The target was exodeoxyribonuclease III, an enzyme from a family known for DNA repair.

Target sequence: MRLVSWNVNGLRAAIRKGIDGWIETLDADVLMLQETRVLEEQLPKGWTWPEGHAVHLHAAQKKGYAGVATLAKGDQTVLPGFAWGEDPDDIEGRVLVTQHGSLLCVNTYLPNGGGSPERQAFKERWMDAWRAWLAPWLEADHPVVVVGDLNIAHTEDDIWNPTGNKKTSGFLPHERAWFTELLDDGWVDSFRHVKGEGEKIYSWWSNRGNARADDKGWRIDYLLCNPAAAACIKSVDIIRQAGLEVSDHAPAILDLDL

The site combined a loop running from T77 to G81 with a helix carrying W133, P136 and W137. Around these lay strand residues H56, Q99 and L104 and loop residues A83, P88, D89, A140 and H142. The binder was a 118-residue nanobody, numbered here straight along the chain rather than by an antibody scheme.

Starting design: EVQLVESGGGLVQPGGSLRLSCAASDYLGEDSEMGWYRQAPGKGREFVAAIYLIGIKHYADSVKGRFTISRDNSKNTVYLQMNSLRAEDTAVYYCAARIAGPTLTTYWGQGTQVTVSS

In silico complex, binder last:
């Protein structure tokens, strides 16, 4: 079973840049998109979701903002997502839970904190609530995969310039420590499980300077497995070329032997 | 339209137990979560526990190890077994059902009073 995570940096823009061809090439059984920035009624006229897919779009209430979508070959069941004290309805459209036979997918667009101190503070409260909410999904006796743009580079191997970014949202020491604690809870970073330490492969590049051409990136897109899913890990990949053509993020792939 | 009816509230001494029930008027499918929230006088409504039809359960830290949520799908009913009750557990307890669909919908019961007093 092939799972794909992809922050599309605006689905309408991604459609214009040829995402449909890449969706076909990736051939995902479950494709999980983040940062769709669109309501269903705002999609281009004449464009349709890929044939043979069950689709759910969890849009933000704010137009042109955040949003996630999950596309599955065959049937999918949508479950109620992340609810927490500050936002019981997930009005930013950041977490979508779906069931695919025995597999559960948690499609996630973790808040970006780079815009202001207030947004960084929100990101941090959101992270703590979300980690606590994940605990029973971790303990499930069936496969659960947490997927998406988590807006954090975990280690120095996950960023091209670690020394220059120690004060940057997404590489703050306490964000990295929080991510380590998430893995210590029992979540498995599928990419590091397969590739090990030292592999410097990224999933996102700034549009400033020559960052994309020079591979000056960050790895902030993850597929995290609970123990049941981790036992089924077959292979991983990050498709840089799709990122260069369609988005500022590359699709991240996890193949599970299910 | 889903109607939720709570029962099982009452007066109990500290260290005692109560079992709350919430019956739903309609069958709630695989796309549902039922749960409990509570509101003490002069405070906001806070999460207590929830259960998905698929068996995933959530608890607030303040009740872990003391409260157990369960579900009887044949009766469309969710239960909250409350053990080792404390004075700070005194509140109106509200049943909630969250149903996924084109948009998430939350239904609320009218509430049942739980009072923990010697």
């Amino acid at each position: 079973m092939r799972l794909v995570s992809w922050n599309v940096n605006g689905l309408r823009a991604a459609i214009r840049k040829g995402i449909d061809g890449w969706i076909e090439t990736l051939d995902a059984d479950v494709l999980m998109l983040q940062e769709t920035r669109v309501l269903e009624e705002q999609l281009p006229k004449g464009w349709t979701w890929p044939e043979g897919h069950a689709v759910h779009l969890h849009a933000a209430q704010k137009k042109g903002y955040a949003g996630v979508a999950t596309l599955a070959k065959g049937d999918q069941t949508v479950l109620p997502g992340f609810a927490w004290g500050e936002d019981p309805d997930d009005i930013e459209g950041r977490v979508l839970v779906t069931q695919h036979g025995s597999l559960l997918c948690v499609n996630t667009y973790l808040p970006n904190g780079g815009g202001s101190p207030e947004r960084q503070a929100f990101k941090e409260r959101w992270m703590d609530a979300w980690r606590a909410w994940l605990a029973p999904w971790l303990e499930a006796d069936h496969p659960v995969v947490v997927v998406g743009d988590l807006n954090i580079a975990h280690t120095e191997d996950d960023i091209w310039n670690p020394t220059g970014n120690k004060k940057t949202s997404g590489f703050l020491p306490h964000e990295r420590a929080w991510f380590t604690e998430l893995l210590d809870d029992g979540w498995v970073d599928s990419f590091r499980h397969v590739k090990g330490e030292g592999e410097k492969i990224y999933s996102w590049w700034s549009n400033r300077g020559n960052a994309r051409a020079d591979d000056k990136g960050w790895r902030i897109d993850y597929l995290l497995c609970n123990p049941a899913a981790a036992a089924c890990i077959k292979s991983v990949d990050i498709i840089r070329q799709a990122g260069l053509e369609v988005s500022d993020h590359a699709p991240a792939i996890l193949d599970l032997d299910l | 339209e889903v109607q939720l009816v709570e029962s099982g509230g009452g007066l109990v001494q500290p260290g005692g137990s109560l079992r709350l029930s919430c019956a739903a008027s309609d069958y709630l499918g695989e796309d549902s979560e039922m749960g409990w929230y509570r509101q003490a006088p002069g405070k906001g409504r806070e999460f207590v526990a929830a259960i998905y039809l698929i068996g995933i359960k959530h608890y607030a830290d303040s009740v872990k190890g003391r409260f157990t949520i369960s579900r009887d799908n044949s009766k469309n009913t969710v239960y909250l077994q409350m053990n080792s009750l404390r004075a700070e557990d005194t509140a109106v307890y509200y049943c909630a059902a969250r149903i996924a669909g084109p948009t998430l919908t939350t239904y609320w019961g009218q509430g049942t009073q739980v009072t923990v007093s010697s």

All the structures and binding outcomes below came from computation, and none was measured. Each mutant was built on the best design so far, the incumbent, and compared with it. Replacements always refer to the nanobody.

The D31N mutant was predicted to perform better against the target than the starting design. This CDR1 position only grazed target T77, V78, L79 and P80, both before and after. Trading a carboxylate for a neutral amide may have suited the edge of a largely nonpolar patch, but the contacts did not explain the gain. D31N was carried forward in the new incumbent.

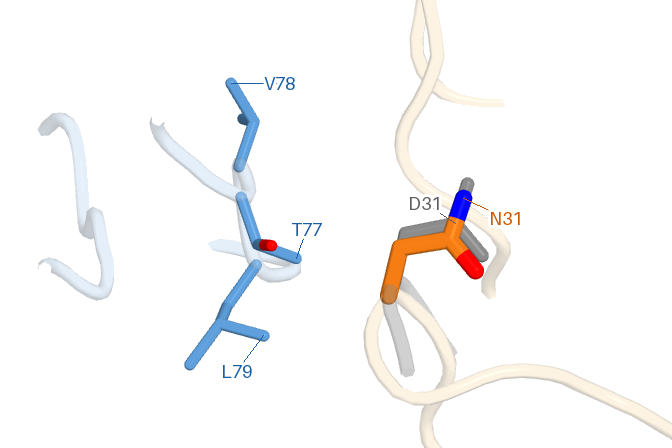
D31N beside target T77, V78 and L79, with the old side chain in gray, the new one in orange and target residues in blue. Only one of the repeated predictions is pictured each time, with dashes for its possible hydrogen bonds; the text counts only contacts that most of the models share.

After Y52F/P102G, the modelled interface was plausibly far less stable, and no reliable pose emerged. In the incumbent, Y52 of CDR2 lay against target L79, P80 and W137 and hydrogen-bonded to the P80 backbone, while P102 of CDR3 just brushed target H56. Phenylalanine lacks the hydroxyl that presumably made that bond, and glycine can loosen a loop that proline holds stiff. This pair alone could not separate the two effects.

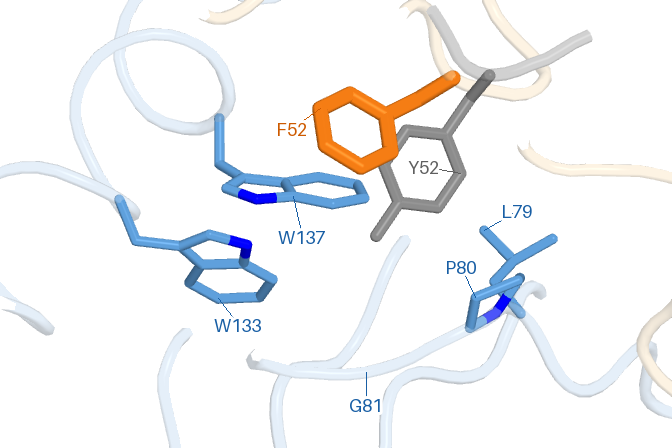
Y52F overlaid on the earlier design's pose, with target L79, P80, G81, W133 and W137.

The predicted affinity of A100L/G101S came out far behind the incumbent's. In CDR3, A100 had nestled against target V78, L79 and P80, and G101 had lightly touched target H56. The mutant could not be placed with confidence. Leucine may have been too bulky for a spot that fitted a methyl group, or serine may have disfavored a backbone shape open to glycine.

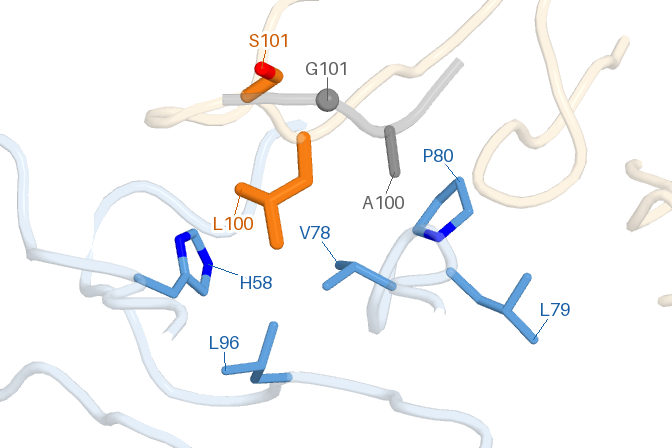
A100L and G101S near target H58, V78, L79, P80 and L96.

Y52L appeared strongly detrimental to predicted binding. Leucine still reached target L79 and W137, but it lost both the tyrosine's packing against P80 and the hydrogen bond to that residue's backbone. The nanobody's L104 also came away from P80. I took this to mean that a hydrophobic side chain was not enough here, and that the tyrosine helped seat the target loop against the rest of the binder.

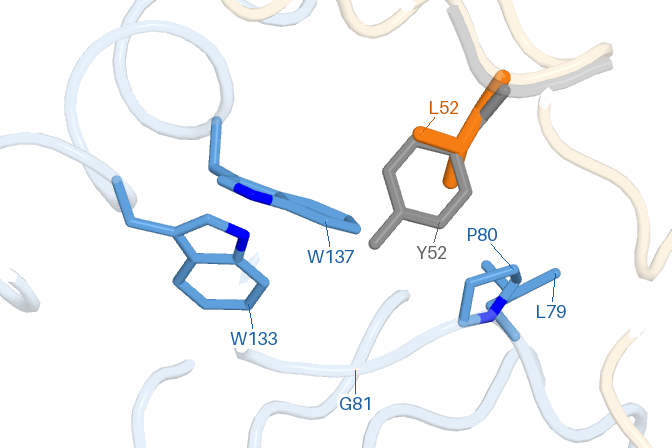
Y52L with target L79, P80, G81, W133 and W137.

With E33L/T105V, the predicted affinity for the target rose. Position 33 in CDR1 rested against target P80 as either glutamate or leucine, and leucine is the more natural partner for a nonpolar proline ring. Position 105 in CDR3 made no persistent target contact in either form.

Elsewhere, the nanobody's R98 gave up its hydrogen bond to the backbone of target G81, and instead bonded to the P88 backbone and formed a salt bridge with D89. The nanobody's H58 lost its bond to the backbone of target W133. Removing the negative charge at 33 may have freed R98 to pair with D89, though neither replacement was tested alone. Both joined D31N in the incumbent.

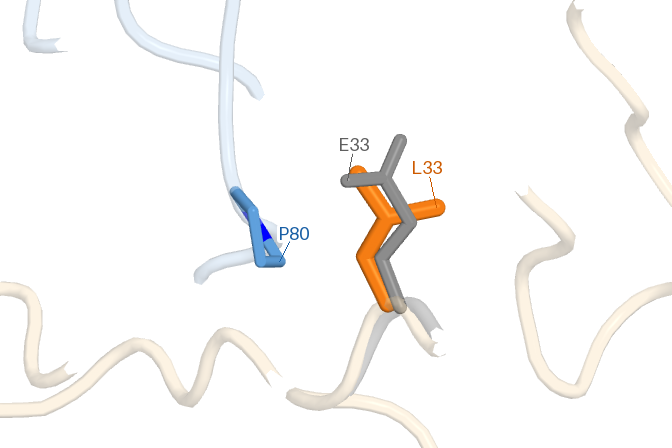
E33L next to target P80.

For Y52K/P102Y, the model expected binding to fall sharply, and it found no dependable pose. Lysine would have put a flexible, charged chain where the tyrosine ring met target L79, P80 and W137. Tyrosine at 102 also added bulk where proline had only skimmed target H56, so either change could have contributed.

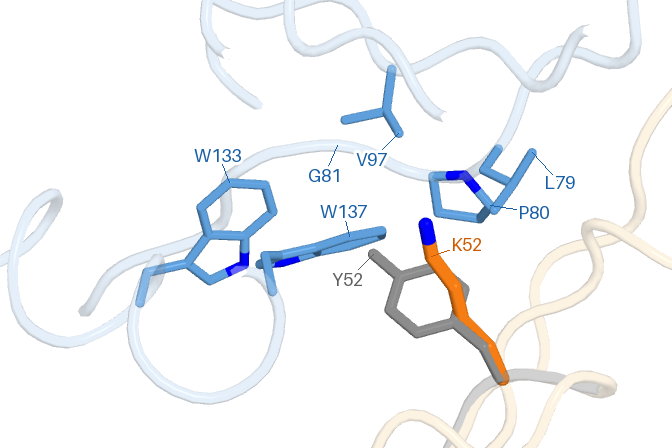
Y52K superimposed on the earlier design's pose, with target L79, P80, G81, V97, W133 and W137.

The I56L/P102A mutant was predicted to perform far worse than the incumbent. I56 of CDR2 had sat against target P136, W137 and A140, and P102 had been at the fringe near target H56. The replacements look mild, but leucine branches at a different carbon from isoleucine, and alanine lacks proline's backbone restraint. With no credible pose, I could not tell which mattered.

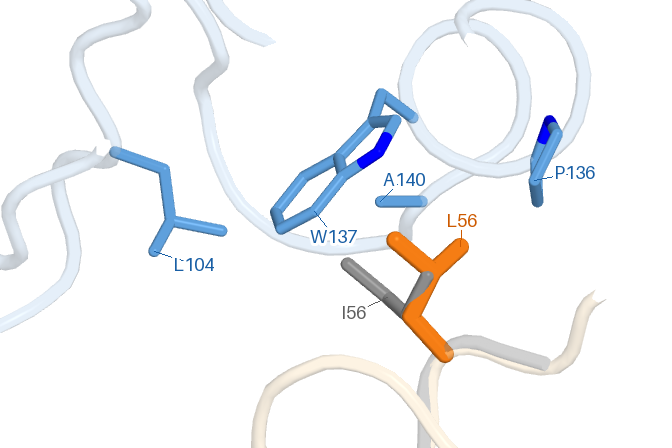
I56L laid over the earlier design's pose, with target L104, P136, W137 and A140.

The computed interface after I56V/H58D was plausibly much less stable, and its geometry was uncertain. Both CDR2 residues had faced the target helix, where the nanobody's H58 hydrogen-bonded to W133 and lay against W133 and P136. Valine shortened the hydrophobic side chain at 56, while aspartate swapped a ring for a negative charge beside nonpolar surface. Together they probably weakened the hold on the helix.

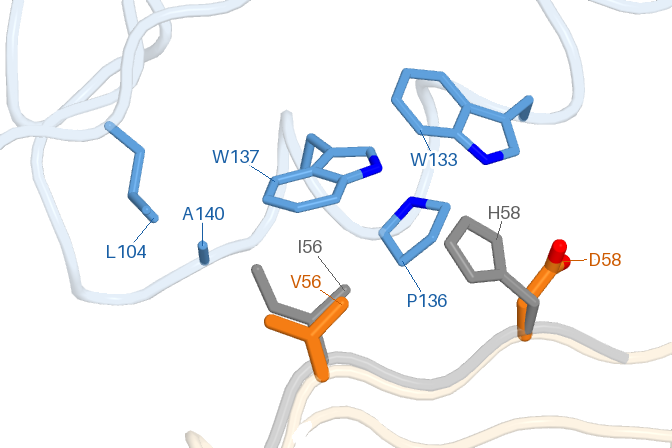
I56V and H58D placed on the earlier design's pose, with target L104, W133, P136, W137 and A140.

Set against the incumbent, I54A/P102N came out far behind in predicted affinity. I54 of CDR2 had leaned on the target's L104, a contact that alanine might be too short to keep. Asparagine took away the proline ring near target H56. No trustworthy pose was obtained, and the loss could not be assigned to either replacement.

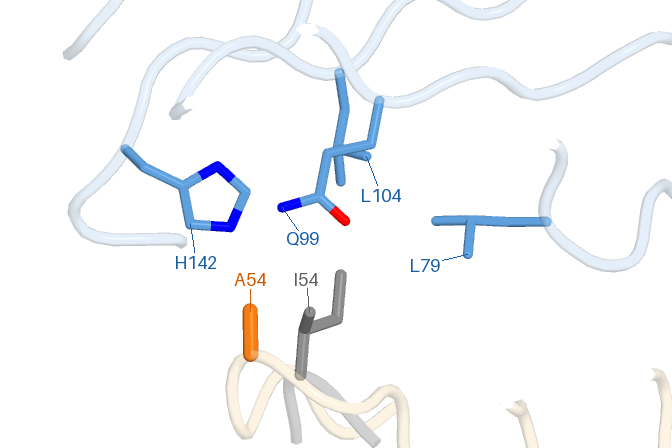
I54A near target L79, Q99, L104 and H142.

L33Q/I56V appeared very harmful to binding in the model. Glutamine still met target P80, and valine kept P136 and W137 but no longer reached A140. The nanobody's I54 lost the target's L104, and R98 lost its salt bridge with D89 and regained its bond to the G81 backbone. A new contact between nanobody Y37 and target P88 evidently did not compensate. A more polar residue at 33 and a smaller one at 56 may together have shifted the fit.

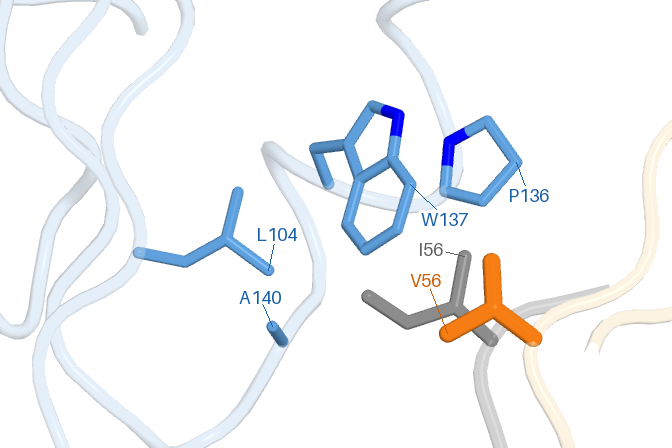
I56V with target L104, P136, W137 and A140.

With Y52F alone, the predicted affinity fell steeply, and the model could not settle on a pose. This mutant removed only the hydroxyl and kept the ring that had contacted target L79, P80 and W137. That pointed to the hydrogen bond with the P80 backbone as a key anchor. It also showed that Y52F could have accounted for the Y52F/P102G result without any help from P102G.

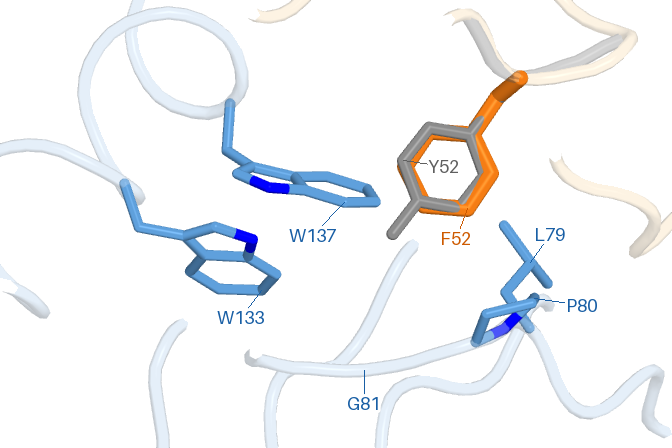
Y52F shown on the earlier design's pose, with target L79, P80, G81, W133 and W137.

For R98I/G101N, the model expected a large drop in binding and gave no convincing placement. The isoleucine side chain could supply neither the salt bridge to target D89 nor the hydrogen bond to the P88 backbone that R98 of CDR3 had made. That was an obvious potential cost, but replacing the glycine near target H56 might also have strained the loop.

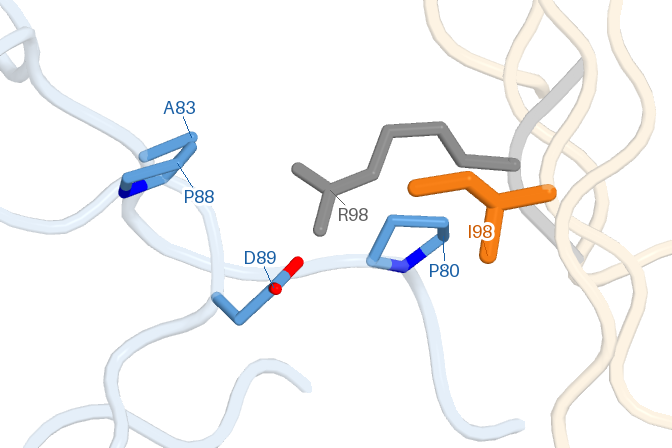
R98I overlaid on the earlier design's pose, with target P80, A83, P88 and D89.

Against the target, Y52W was predicted to perform much worse than the incumbent, with no well-defined pose. Tryptophan is aromatic and can donate a hydrogen bond, but it is wider than tyrosine and holds its donor in a different place. It probably could not both fit among target L79, P80 and W137 and reach the P80 backbone.

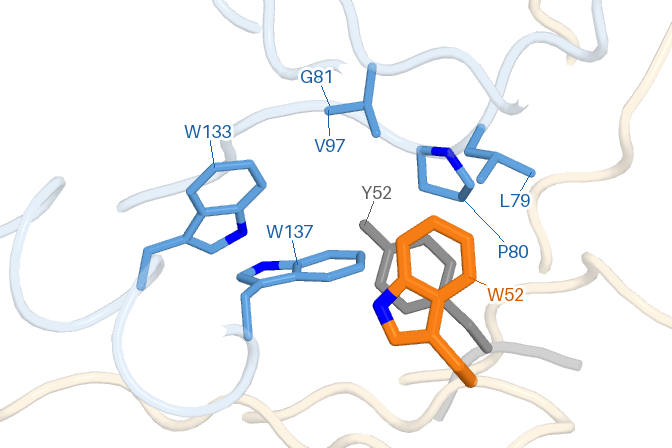
Y52W among target L79, P80, G81, V97, W133 and W137.

After L104S, the modelled interface was plausibly less stable, although the loss was smaller than for the Y52 mutants. The nanobody's L104, in CDR3, had covered part of target P80, whereas serine made no lasting contact. R98 also left target P88 and D89 for the G81 backbone. The leucine therefore seemed to provide hydrophobic packing and perhaps to help position the arginine.

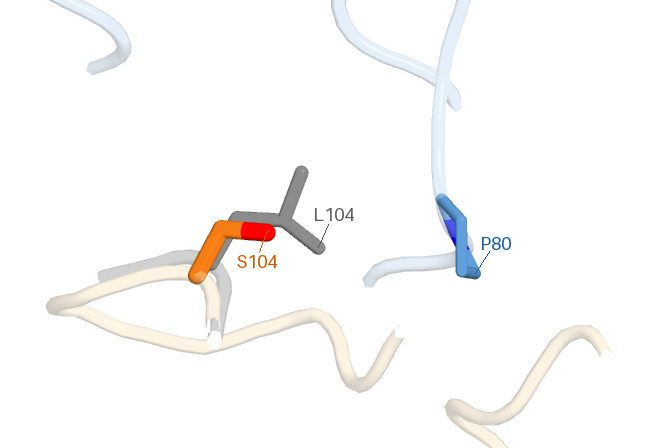
Nanobody L104S beside target P80.

The predicted affinity of L33S/Y52Q came out far behind the incumbent's, and the pose was unreliable. Both original residues had pressed against target P80, with Y52 also touching L79 and W137. Serine and glutamine offered much less nonpolar surface, and the glutamine amide was probably a poor stand-in for a hydroxyl held on a rigid ring. Their separate shares were unknown.

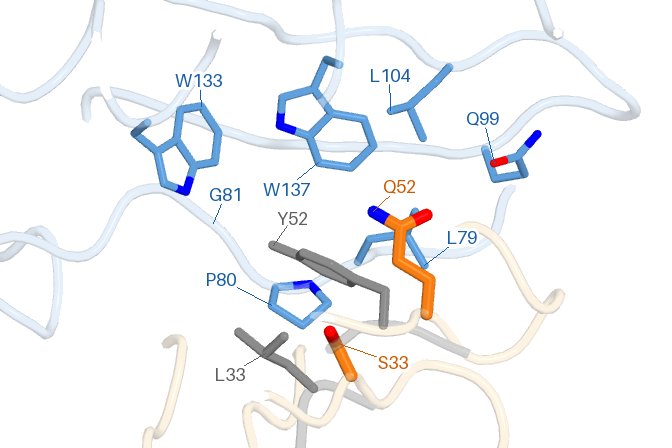
Y52Q and L33S with target L79, P80, G81, Q99, L104, W133 and W137.

The best design overall was D31N/E33L/T105V. It was predicted to bind far better than the starting design, and its interface was modelled with confidence.

Final design: EVQLVESGGGLVQPGGSLRLSCAASDYLGENSLMGWYRQAPGKGREFVAAIYLIGIKHYADSVKGRFTISRDNSKNTVYLQMNSLRAEDTAVYYCAARIAGPTLVTYWGQGTQVTVSS

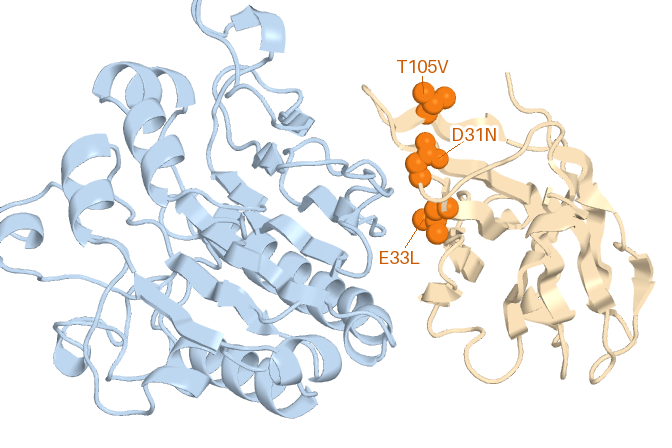
The whole final complex, with the target in pale blue, the binder in pale orange and side chains that differ from the start as orange spheres.

Taken together, the predictions favored a binder that surrounded target P80 with nonpolar side chains, namely leucines at 33 and 104, a small alanine at 100 and tyrosine at 52. The tyrosine had the clearest support, apparently because it combined ring packing with a backbone hydrogen bond. Phenylalanine, leucine and tryptophan there each cost a great deal on their own.

Around that core, the favored design kept I54 against the target's L104, I56 against target P136, W137 and A140, H58 against target W133 and P136, and R98 paired with target D89. It also had neutral asparagine at 31 and valine at 105. Apart from position 31, these preferences rested on paired replacements and so were less certain, as was the case for keeping G101 and P102. The predictions argued against changing Y52 or putting a small polar residue at the nanobody's position 104, and more tentatively against shrinking the CDR2 isoleucines, enlarging A100 or removing the charge at 98.